# Reshaping a minibinder against an Azospirillum CHAD domain

A phenylalanine sits in the middle of this site, on a helical face of a CHAD domain-containing protein from Azospirillum. Leucines lie beside it, with arginines, a lysine and acidic side chains around them. The binder is a 91-residue miniprotein. All structures and effects described here come from a structural model, so they are plausible predictions that no measurement has verified.

Target sequence: MTPNLSRRIAELELDAAVLRHRFLHIPLAMQEDCGLWKSHKAIGREALSLFRAVRQETGADGECDAAECDWALGRIEAAYQLVHEAIHSLSALTLADPPTRH

Starting binder: MPTNYELFLEVEEAAEKKAGKKLSPPRQRDIFMIFVLLDNLGPQAKMNRPATPATEAKFRRLAEILKSGEITQEDVTEIFDLLDELFDDLD

The two are predicted to dock like this:
Amino acid sequence: MTPNLSRRIAELELDAAVLRHRFLHIPLAMQEDCGLWKSHKAIGREALSLFRAVRQETGADGECDAAECDWALGRIEAAYQLVHEAIHSLSALTLADPPTRH
Amino acid sequence: MPTNYELFLEVEEAAEKKAGKKLSPPRQRDIFMIFVLLDNLGPQAKMNRPATPATEAKFRRLAEILKSGEITQEDVTEIFDLLDELFDDLD
């Protein structure tokens, strides 16, 4: 796997962790105004781009072994899923409480 | 005219059924990524709008591919291209 892809995966992991922290610690009423959903979508696009790039390196080109590429794909998935799970937890709490937004 | 949300639900159901079948390891990883991306296409306000014909066609094509038999690497490439376009449509 190229050093550039390895760096981008590490950056995705950091960005996802930071965004997850912000989702968990910024009040729900402020999350739309703070652009958190726009940031989430940007992380999703980068995750897709990296996923496709690592899959291409796993192919017939043989630039990284199957285990290394599988590990990299797992890192990408885990990073994005952490943000997804934080959002789902907030949505579940919102559904359990009466709507307060007008 | 169907809303984007109604069309999304059809795609998500097709993906769920596909995930319940025996898939090769690379396809299992692909279907998981598809699920996560589907859940993040756009804000609810845009999902609740009636779909444009172009957007409807993309959702319909996604569902068609996911309902087919064996998903090839070429099919996966098309799915990811369609998801990328839907990100733009619902931005």
């Amino acid at each position: 796997m190229t050093p550039n892809l390895s760096r981008r995966i590490a950056e995705l992991e950091l960005d996802a962790a930071v965004l997850r922290h912000r989702f968990l610690h910024i009040p729900l009423a402020m999350q739309e105004d703070c652009g958190l959903w726009k940031s989430h979508k940007a992380i999703g696009r980068e995750a897709l781009s990296l996923f496709r790039a690592v899959r291409q390196e796993t192919g017939a080109d043989g630039e990284c072994d199957a285990a290394e590429c599988d590990w990299a794909l797992g890192r990408i998935e885990a990073a994005y899923q952490l943000v997804h799970e934080a959002i789902h937890s907030l949505s579940a709490l919102t559904l359990a409480d009466p709507p307060t937004r007008h | 005219m169907p809303t984007n949300y109604e069309l999304f639900l059809e795609v998500e159901e097709a993906a769920e059924k596909k995930a319940g079948k025996k898939l090769s390891p690379p396809r299992q990883r692909d279907i998981f990524m598809i699920f996560v991306l589907l859940d993040n296409l756009g804000p609810q306000a845009k999902m609740n709008r009636p779909a444009t014909p172009a957007t409807e066609a993309k959702f319909r094509r996604l569902a068609e591919i996911l309902k087919s038999g064996e998903i090839t690497q070429e099919d996966v490439t098309e799915i990811f291209d369609l998801l990328d376009e839907l990100f733009d449509d619902l931005d």

The binder meets the target through its second and fourth helices. On the second, Met33 and Leu37 rest on the target's Phe51 and Leu48, while Arg29 pairs with the target's Asp70 and Glu77. On the fourth, Phe80 and Phe87 provide packing, and aspartates face target arginines. Each mutant is built on and compared with the template, the best design so far. Every change is to the binder.

## Glutamine in place of Leu90

Binding with glutamine in place of Leu90 is predicted to be stronger. The leucine has a backbone hydrogen bond to the target's Lys41, which the glutamine only grazes. The binder shifts, its Asn40 gaining a hydrogen bond to the backbone of the target's His40 and its Leu41 losing one to the target's Lys41. Any benefit probably comes from this repositioning. Gln90 enters the template.

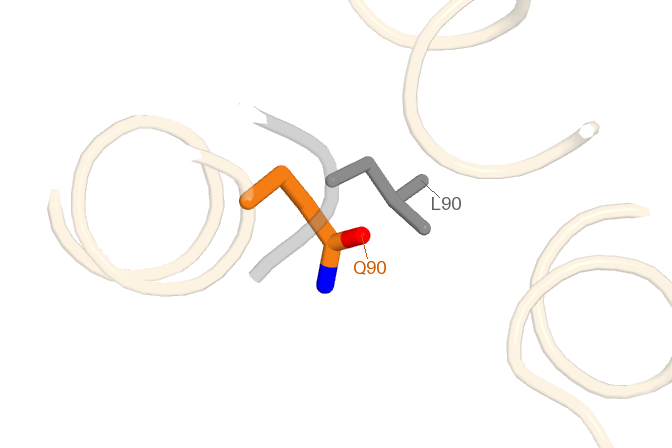
Position 90 changes from leucine (gray) to glutamine (orange), with no target residue (blue in these close-ups) near enough to be drawn. Each close-up shows one of several predicted models, with close polar atoms joined by dashes; the text follows the consensus of the predictions, so the two can differ.

## Tryptophan in place of Gln44, glutamate in place of Phe87

Given tryptophan in place of Gln44 and glutamate in place of Phe87, the binder is expected to bind much less readily. Both original residues lie against the target's Lys41, and Phe87 also covers its Arg45. The mutant cannot be placed reliably. Added bulk or lost aromatic packing could be responsible.

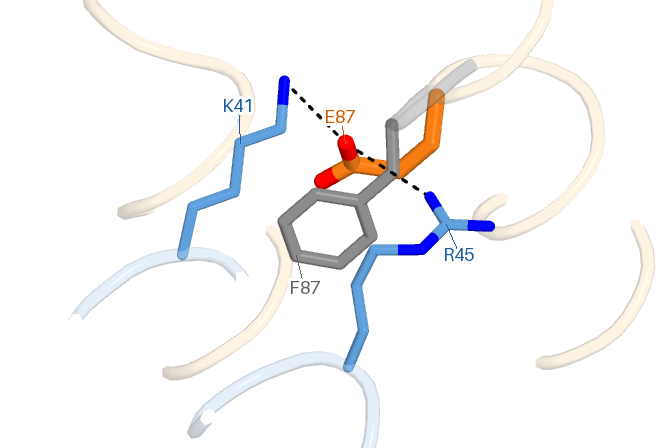
Glutamate replaces Phe87, shown with the target's Lys41 and Arg45.

## Tryptophan in place of Phe87

If tryptophan in place of Phe87 is tested, it should come out behind the template. The larger ring leaves the target's Lys41 and settles on its Gly44, Arg45 and Leu48 as the binder moves. Phenylalanine's size appears to suit this spot on the fourth helix better.

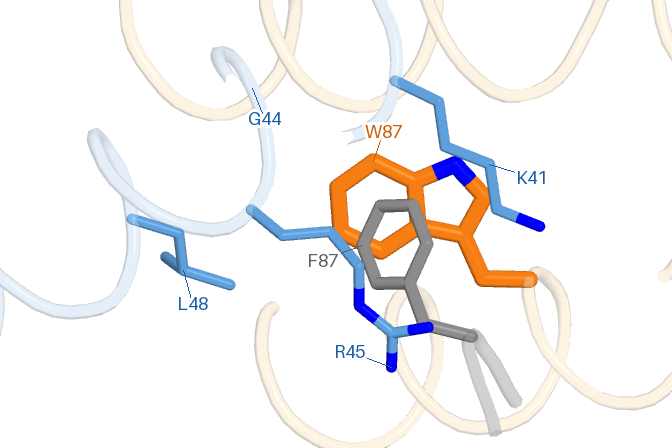
Tryptophan replaces Phe87, shown with the target's Lys41, Gly44, Arg45 and Leu48.

## Serine in place of Asp84, tyrosine in place of Asp88

With serine in place of Asp84 and tyrosine in place of Asp88, predicted binding deteriorates. These aspartates, a helical turn apart, both form salt bridges with the target's Arg45. Neutral side chains cannot offset its charge, which may be why the model finds no dependable arrangement. Their separate contributions are unknown.

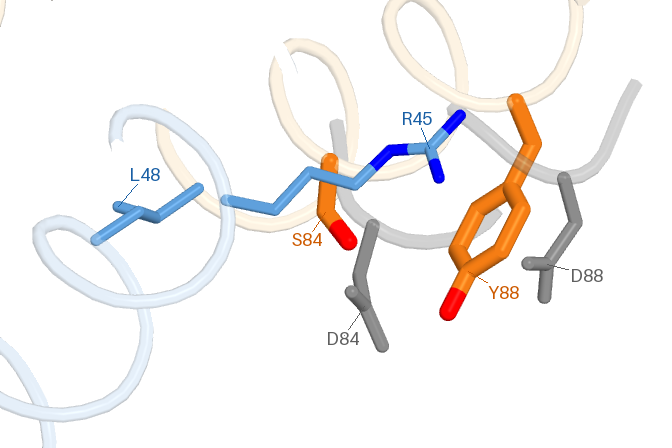
Serine replaces Asp84 and tyrosine replaces Asp88, shown with the target's Arg45 and Leu48.

## Methionine in place of Arg29, histidine in place of Asp39

The computed verdict on methionine in place of Arg29 and histidine in place of Asp39 is reduced binding. Arg29 lays its chain on the target's Phe51 and Leu73 and pairs its charged tip with the target's Asp70 and Glu77. Methionine could imitate only the packing. Asp39's hydrogen bond to the target's His84 is also at stake, and the mutant's position is too uncertain to tell which change matters.

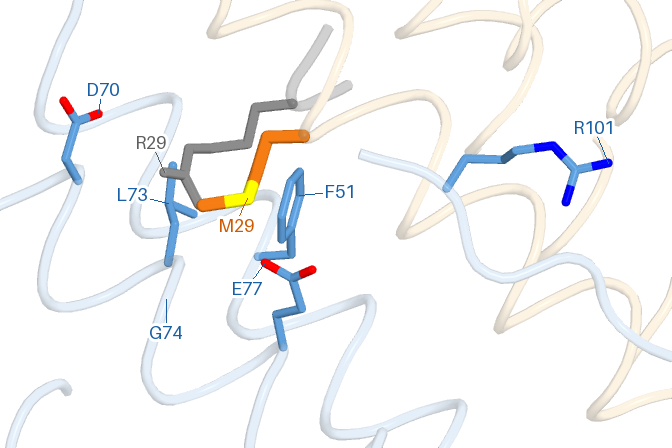
Methionine replaces Arg29, shown with target residues including Phe51, Asp70, Leu73 and Glu77.

## Serine in place of Asn40

Carrying serine in place of Asn40, the modelled complex appears about as stable as the template. Asparagine packs and hydrogen-bonds with the target's His40 and Tyr80. Serine keeps just the bond to Tyr80, while the binder's Pro43 comes to rest on the target's Trp37. The amide seems dispensable, but the template keeps Asn40.

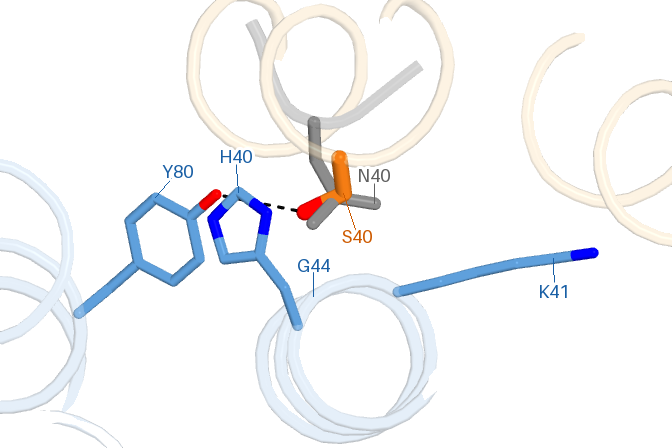
Serine replaces Asn40, shown with the target's His40, Lys41, Gly44 and Tyr80.

## Glutamine in place of Asp30, tyrosine in place of Asp81

Binding with glutamine in place of Asp30 and tyrosine in place of Asp81 is predicted to be far weaker. Asp30 pairs with the target's Arg55, and Asp81 with its Arg52. The changes strip charge from both binding helices, a likely reason that no convincing complex forms in the model.

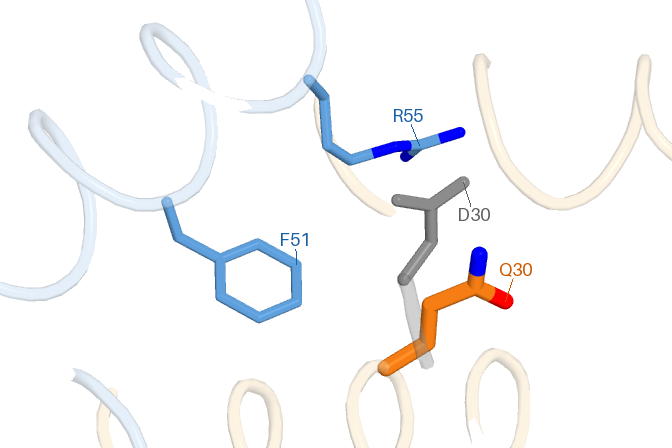
Glutamine replaces Asp30, shown with the target's Phe51 and Arg55.

## Aspartate in place of Phe87

With aspartate in place of Phe87, the binder should bind less readily. An acid might seem a natural partner for the target's Lys41 and Arg45, yet the binder's placement becomes uncertain. Lysine and arginine have long hydrocarbon stems, and the phenyl ring probably does more by covering them than a short carboxylate can through charge.

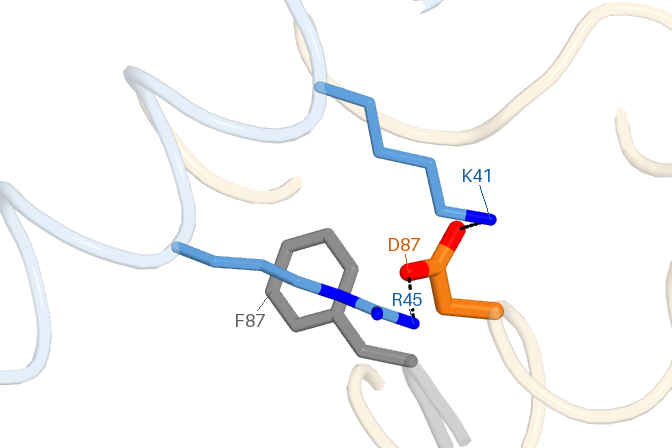
Aspartate replaces Phe87, shown with the target's Lys41 and Arg45.

## Threonine in place of Asn40

If threonine in place of Asn40 is tested, it should come out ahead of the template. Like serine, it keeps the hydrogen bond to the target's Tyr80 and gives up bonding to its His40. Unlike serine, it fits against the target's His40, Lys41 and Gly44, presumably helped by its extra methyl group. The binder's Asp39 also gains a hydrogen bond to that tyrosine. Thr40 is carried forward.

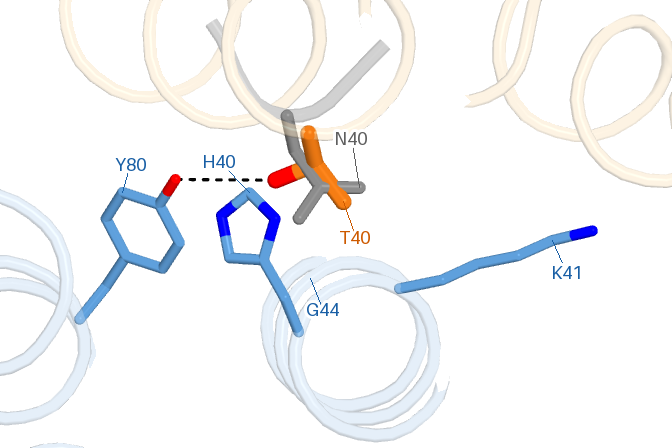
Threonine replaces Asn40, shown with the target's His40, Lys41, Gly44 and Tyr80.

## Tryptophan in place of Asp30, tyrosine in place of Thr40

With tryptophan in place of Asp30 and tyrosine in place of Thr40, predicted binding deteriorates sharply. No trustworthy arrangement emerges. One change removes an acidic partner of the target's Arg55, and the other puts a large ring where threonine sits close to the target's Gly44. Either could account for the loss.

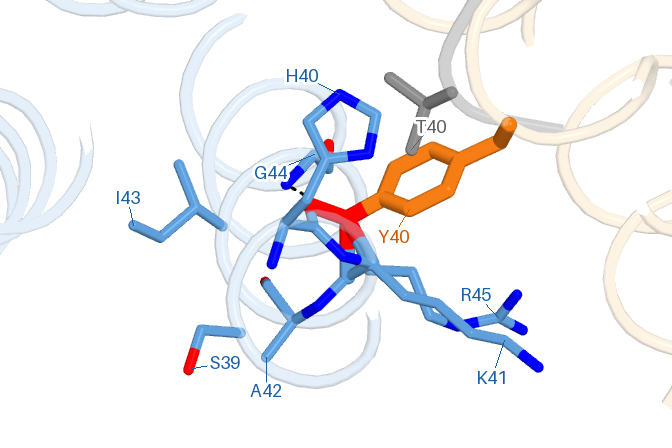
Tyrosine replaces Thr40, shown with the target's stretch from Ser39 to Arg45.

## Lysine in place of Arg29, leucine in place of Phe32

The computed verdict on lysine in place of Arg29 and leucine in place of Phe32 is reduced binding. Leucine still touches the target's Glu77, as phenylalanine does. Lysine still lies along the target's Phe51 and Leu73 but loses the salt bridges to its Asp70 and Glu77. Arginine's longer reach and broader tip may matter, though the change at 32 could contribute.

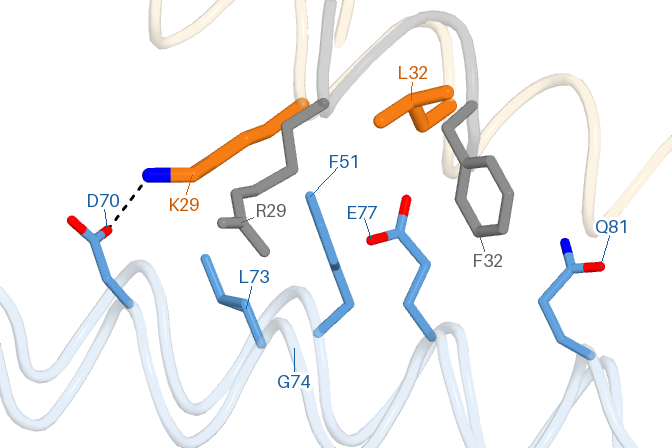
Lysine replaces Arg29 and leucine replaces Phe32, shown with target residues including Phe51, Asp70, Leu73 and Glu77.

## Asparagine in place of Asp39

Carrying asparagine in place of Asp39, the modelled complex appears less stable than the template. Aspartate hydrogen-bonds to the target's Tyr80 and His84, whereas asparagine merely leans on His84. The two are similar in shape, so the carboxylate's strength as a hydrogen-bond acceptor seems to count in this template.

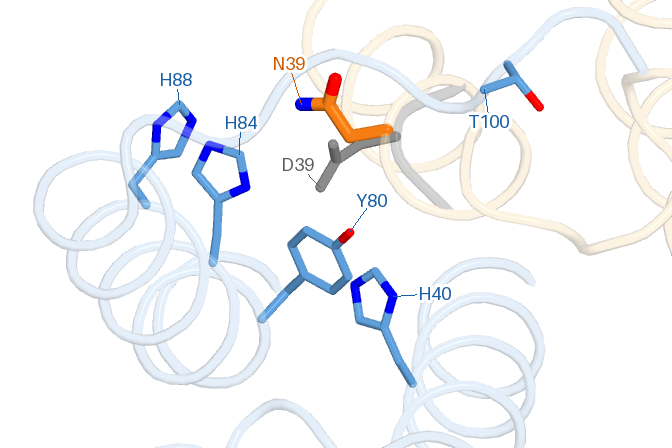
Asparagine replaces Asp39, shown with target residues including Tyr80, His84 and His88.

## Isoleucine in place of Leu9, glutamate in place of Asp81

Binding with isoleucine in place of Leu9 and glutamate in place of Asp81 is predicted to be far weaker. Position 9, on the first helix, has no lasting contact with the target in either form, and glutamate preserves the salt bridge to the target's Arg52. The contacts do not explain the drop.

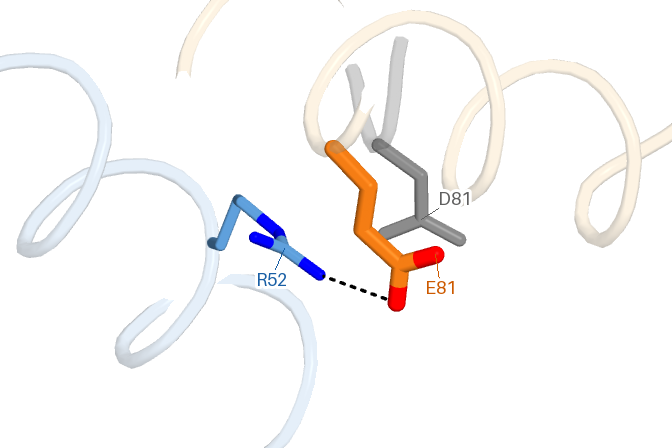
Glutamate replaces Asp81, shown with the target's Arg52.

## Methionine in place of Leu37, glutamine in place of Asp39

Given methionine in place of Leu37 and glutamine in place of Asp39, the binder is expected to bind less readily. Methionine stays on the target's Leu48 and also reaches its Gly44. Glutamine keeps a hydrogen bond to the target's His84 but loses the one to its Tyr80. That loss may outweigh the added packing, though neither change is isolated.

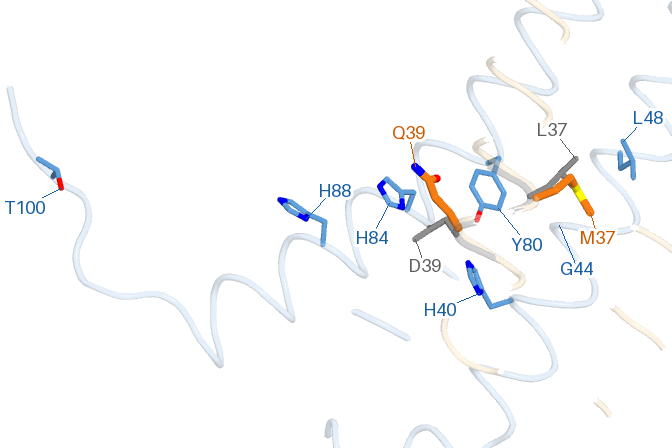
Methionine replaces Leu37 and glutamine replaces Asp39, shown with target residues including Gly44, Leu48, Tyr80 and His84.

## Threonine in place of Asp39, methionine in place of Pro43

If threonine in place of Asp39 and methionine in place of Pro43 are tested together, they should come out behind the template. Threonine touches the target's His84 without aspartate's hydrogen bonds. Methionine extends proline's contact with the target's Trp37 to its Ile87, and the binder shifts, bringing its Leu37 against the target's Tyr80. The wider packing apparently fails to compensate.

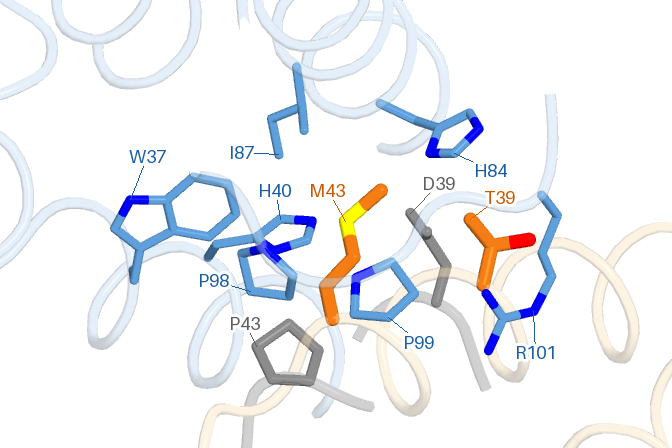
Threonine replaces Asp39 and methionine replaces Pro43, shown with target residues including Trp37, His40, His84 and Ile87.

## Aspartate in place of Thr77, leucine in place of Gln90

With aspartate in place of Thr77 and leucine in place of Gln90, predicted binding improves. Position 77 only brushes the target's Arg52 before and after, and position 90, restored to its starting residue, makes no persistent contact. The binder's Asp39 gains a hydrogen bond to the target's His88. Extra negative charge near the target's arginines may help, but the credit cannot be divided. Both changes enter the template.

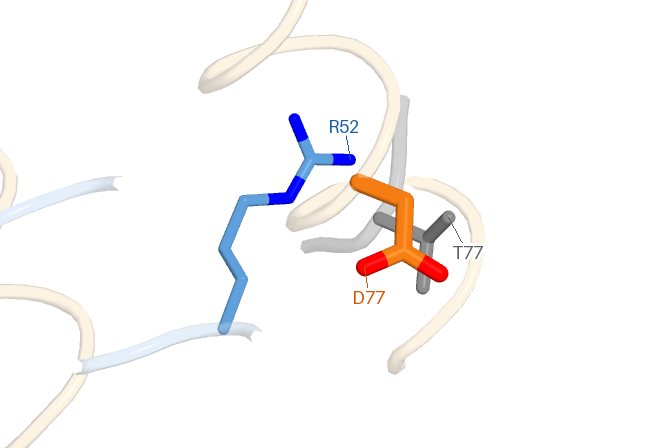
Aspartate replaces Thr77, shown with the target's Arg52.

## Arginine in place of Phe35

The computed verdict on arginine in place of Phe35 is greatly reduced binding. Neither side chain stays in touch with the target, so the effect looks indirect. The binder's Met33 leaves the target's Leu48, and its Asp39 loses its hydrogen bond and packing with the target's Tyr80, leaning on His84 instead.

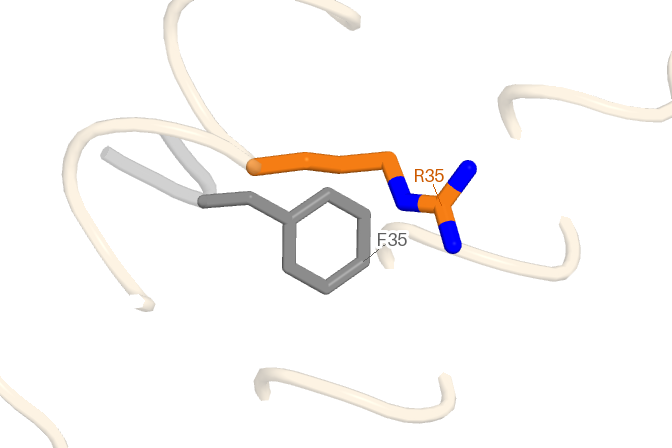
Arginine replaces Phe35, with no target residue near enough to be drawn.

## Histidine in place of Lys46, asparagine in place of Phe80

Carrying histidine in place of Lys46 and asparagine in place of Phe80, the modelled complex appears far less stable than the template. Position 46 has no regular partner on the target. Phe80 spans the target's Leu48, Phe51 and Arg52, but the small, polar asparagine reaches only Arg52. The binder shifts, and its Leu37 also leaves the target's Leu48, which its Phe87 now touches. Lost hydrophobic packing at 80 is the likelier cause.

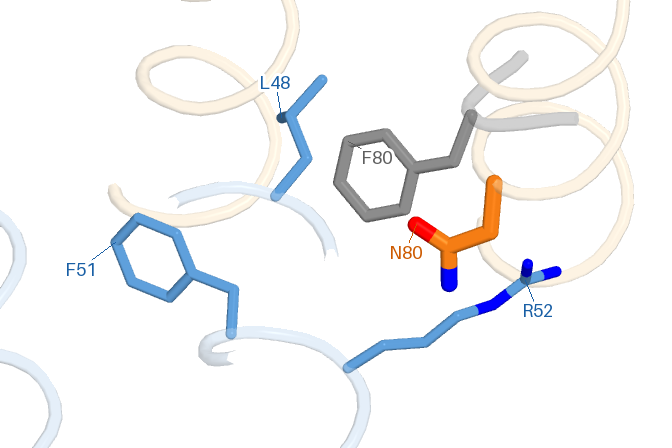
Asparagine replaces Phe80, shown with the target's Leu48, Phe51 and Arg52.

## Arginine in place of Phe35, asparagine in place of Asp39

Binding with arginine in place of Phe35 and asparagine in place of Asp39 is predicted to be stronger. Each change alone lowers predicted binding, the asparagine on an earlier template. Arg35 still stays off the target. Asn39 trades aspartate's hydrogen bonds with the target's Tyr80, His84 and His88 for a backbone hydrogen bond with Tyr80.

The binder settles differently. Its Phe32 and Met33 reach the target's Leu73, and Met33 gains the target's Arg55 while leaving Leu48. The binder's Arg29 loses the target's Phe51 and its salt bridge with Glu77. Positions 35 and 39 are about a turn apart, so an arginine might distract an aspartate more than a neutral amide, but the contacts do not establish this. Both changes are kept.

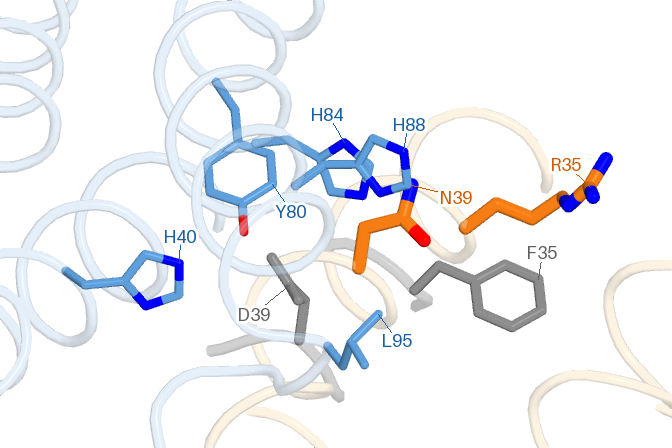
Arginine replaces Phe35 and asparagine replaces Asp39, shown with target residues including His40, Tyr80, His84 and His88.

## The resulting design

This mutant is the best overall, predicted to bind far better than the start through a confidently modelled interface. It differs from the start by Arg35, Asn39, Thr40 and Asp77, the last now forming a salt bridge with the target's Arg55.

Final binder: MPTNYELFLEVEEAAEKKAGKKLSPPRQRDIFMIRVLLNTLGPQAKMNRPATPATEAKFRRLAEILKSGEITQEDVDEIFDLLDELFDDLD

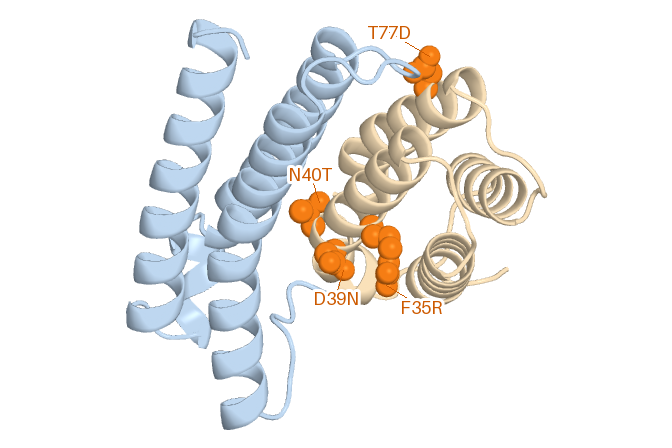
The final complex has the target in pale blue, the binder in pale orange and the side chains that differ from the start as orange spheres.

## What the target wants

The predictions favor hydrophobic cover for the target's Leu48, Phe51 and Leu73, supplied by the binder's Phe32, Met33, Val36, Leu37 and Phe80. They also favor phenylalanine at binder position 87, by the target's Gly44 and Arg45, over tryptophan or an acid. At binder position 40, between the target's Gly44 and Tyr80, compact threonine does best.

Around this core, the predictions favor aspartates facing the target's arginines: binder positions 30 and 77 for Arg55, 81 for Arg52, and 84 and 88 for Arg45. The binder's Arg29 supplies the opposite charge for the target's Asp70. The evidence for these charges comes from paired changes, so their individual worth is uncertain.

The model disfavors mutants that neutralize those aspartates, make binder position 80 small and polar, or add contact through bulk alone. Binder positions 35 and 39 are best treated as a pair: aspartate is preferred at 39 alongside Phe35, and asparagine alongside Arg35.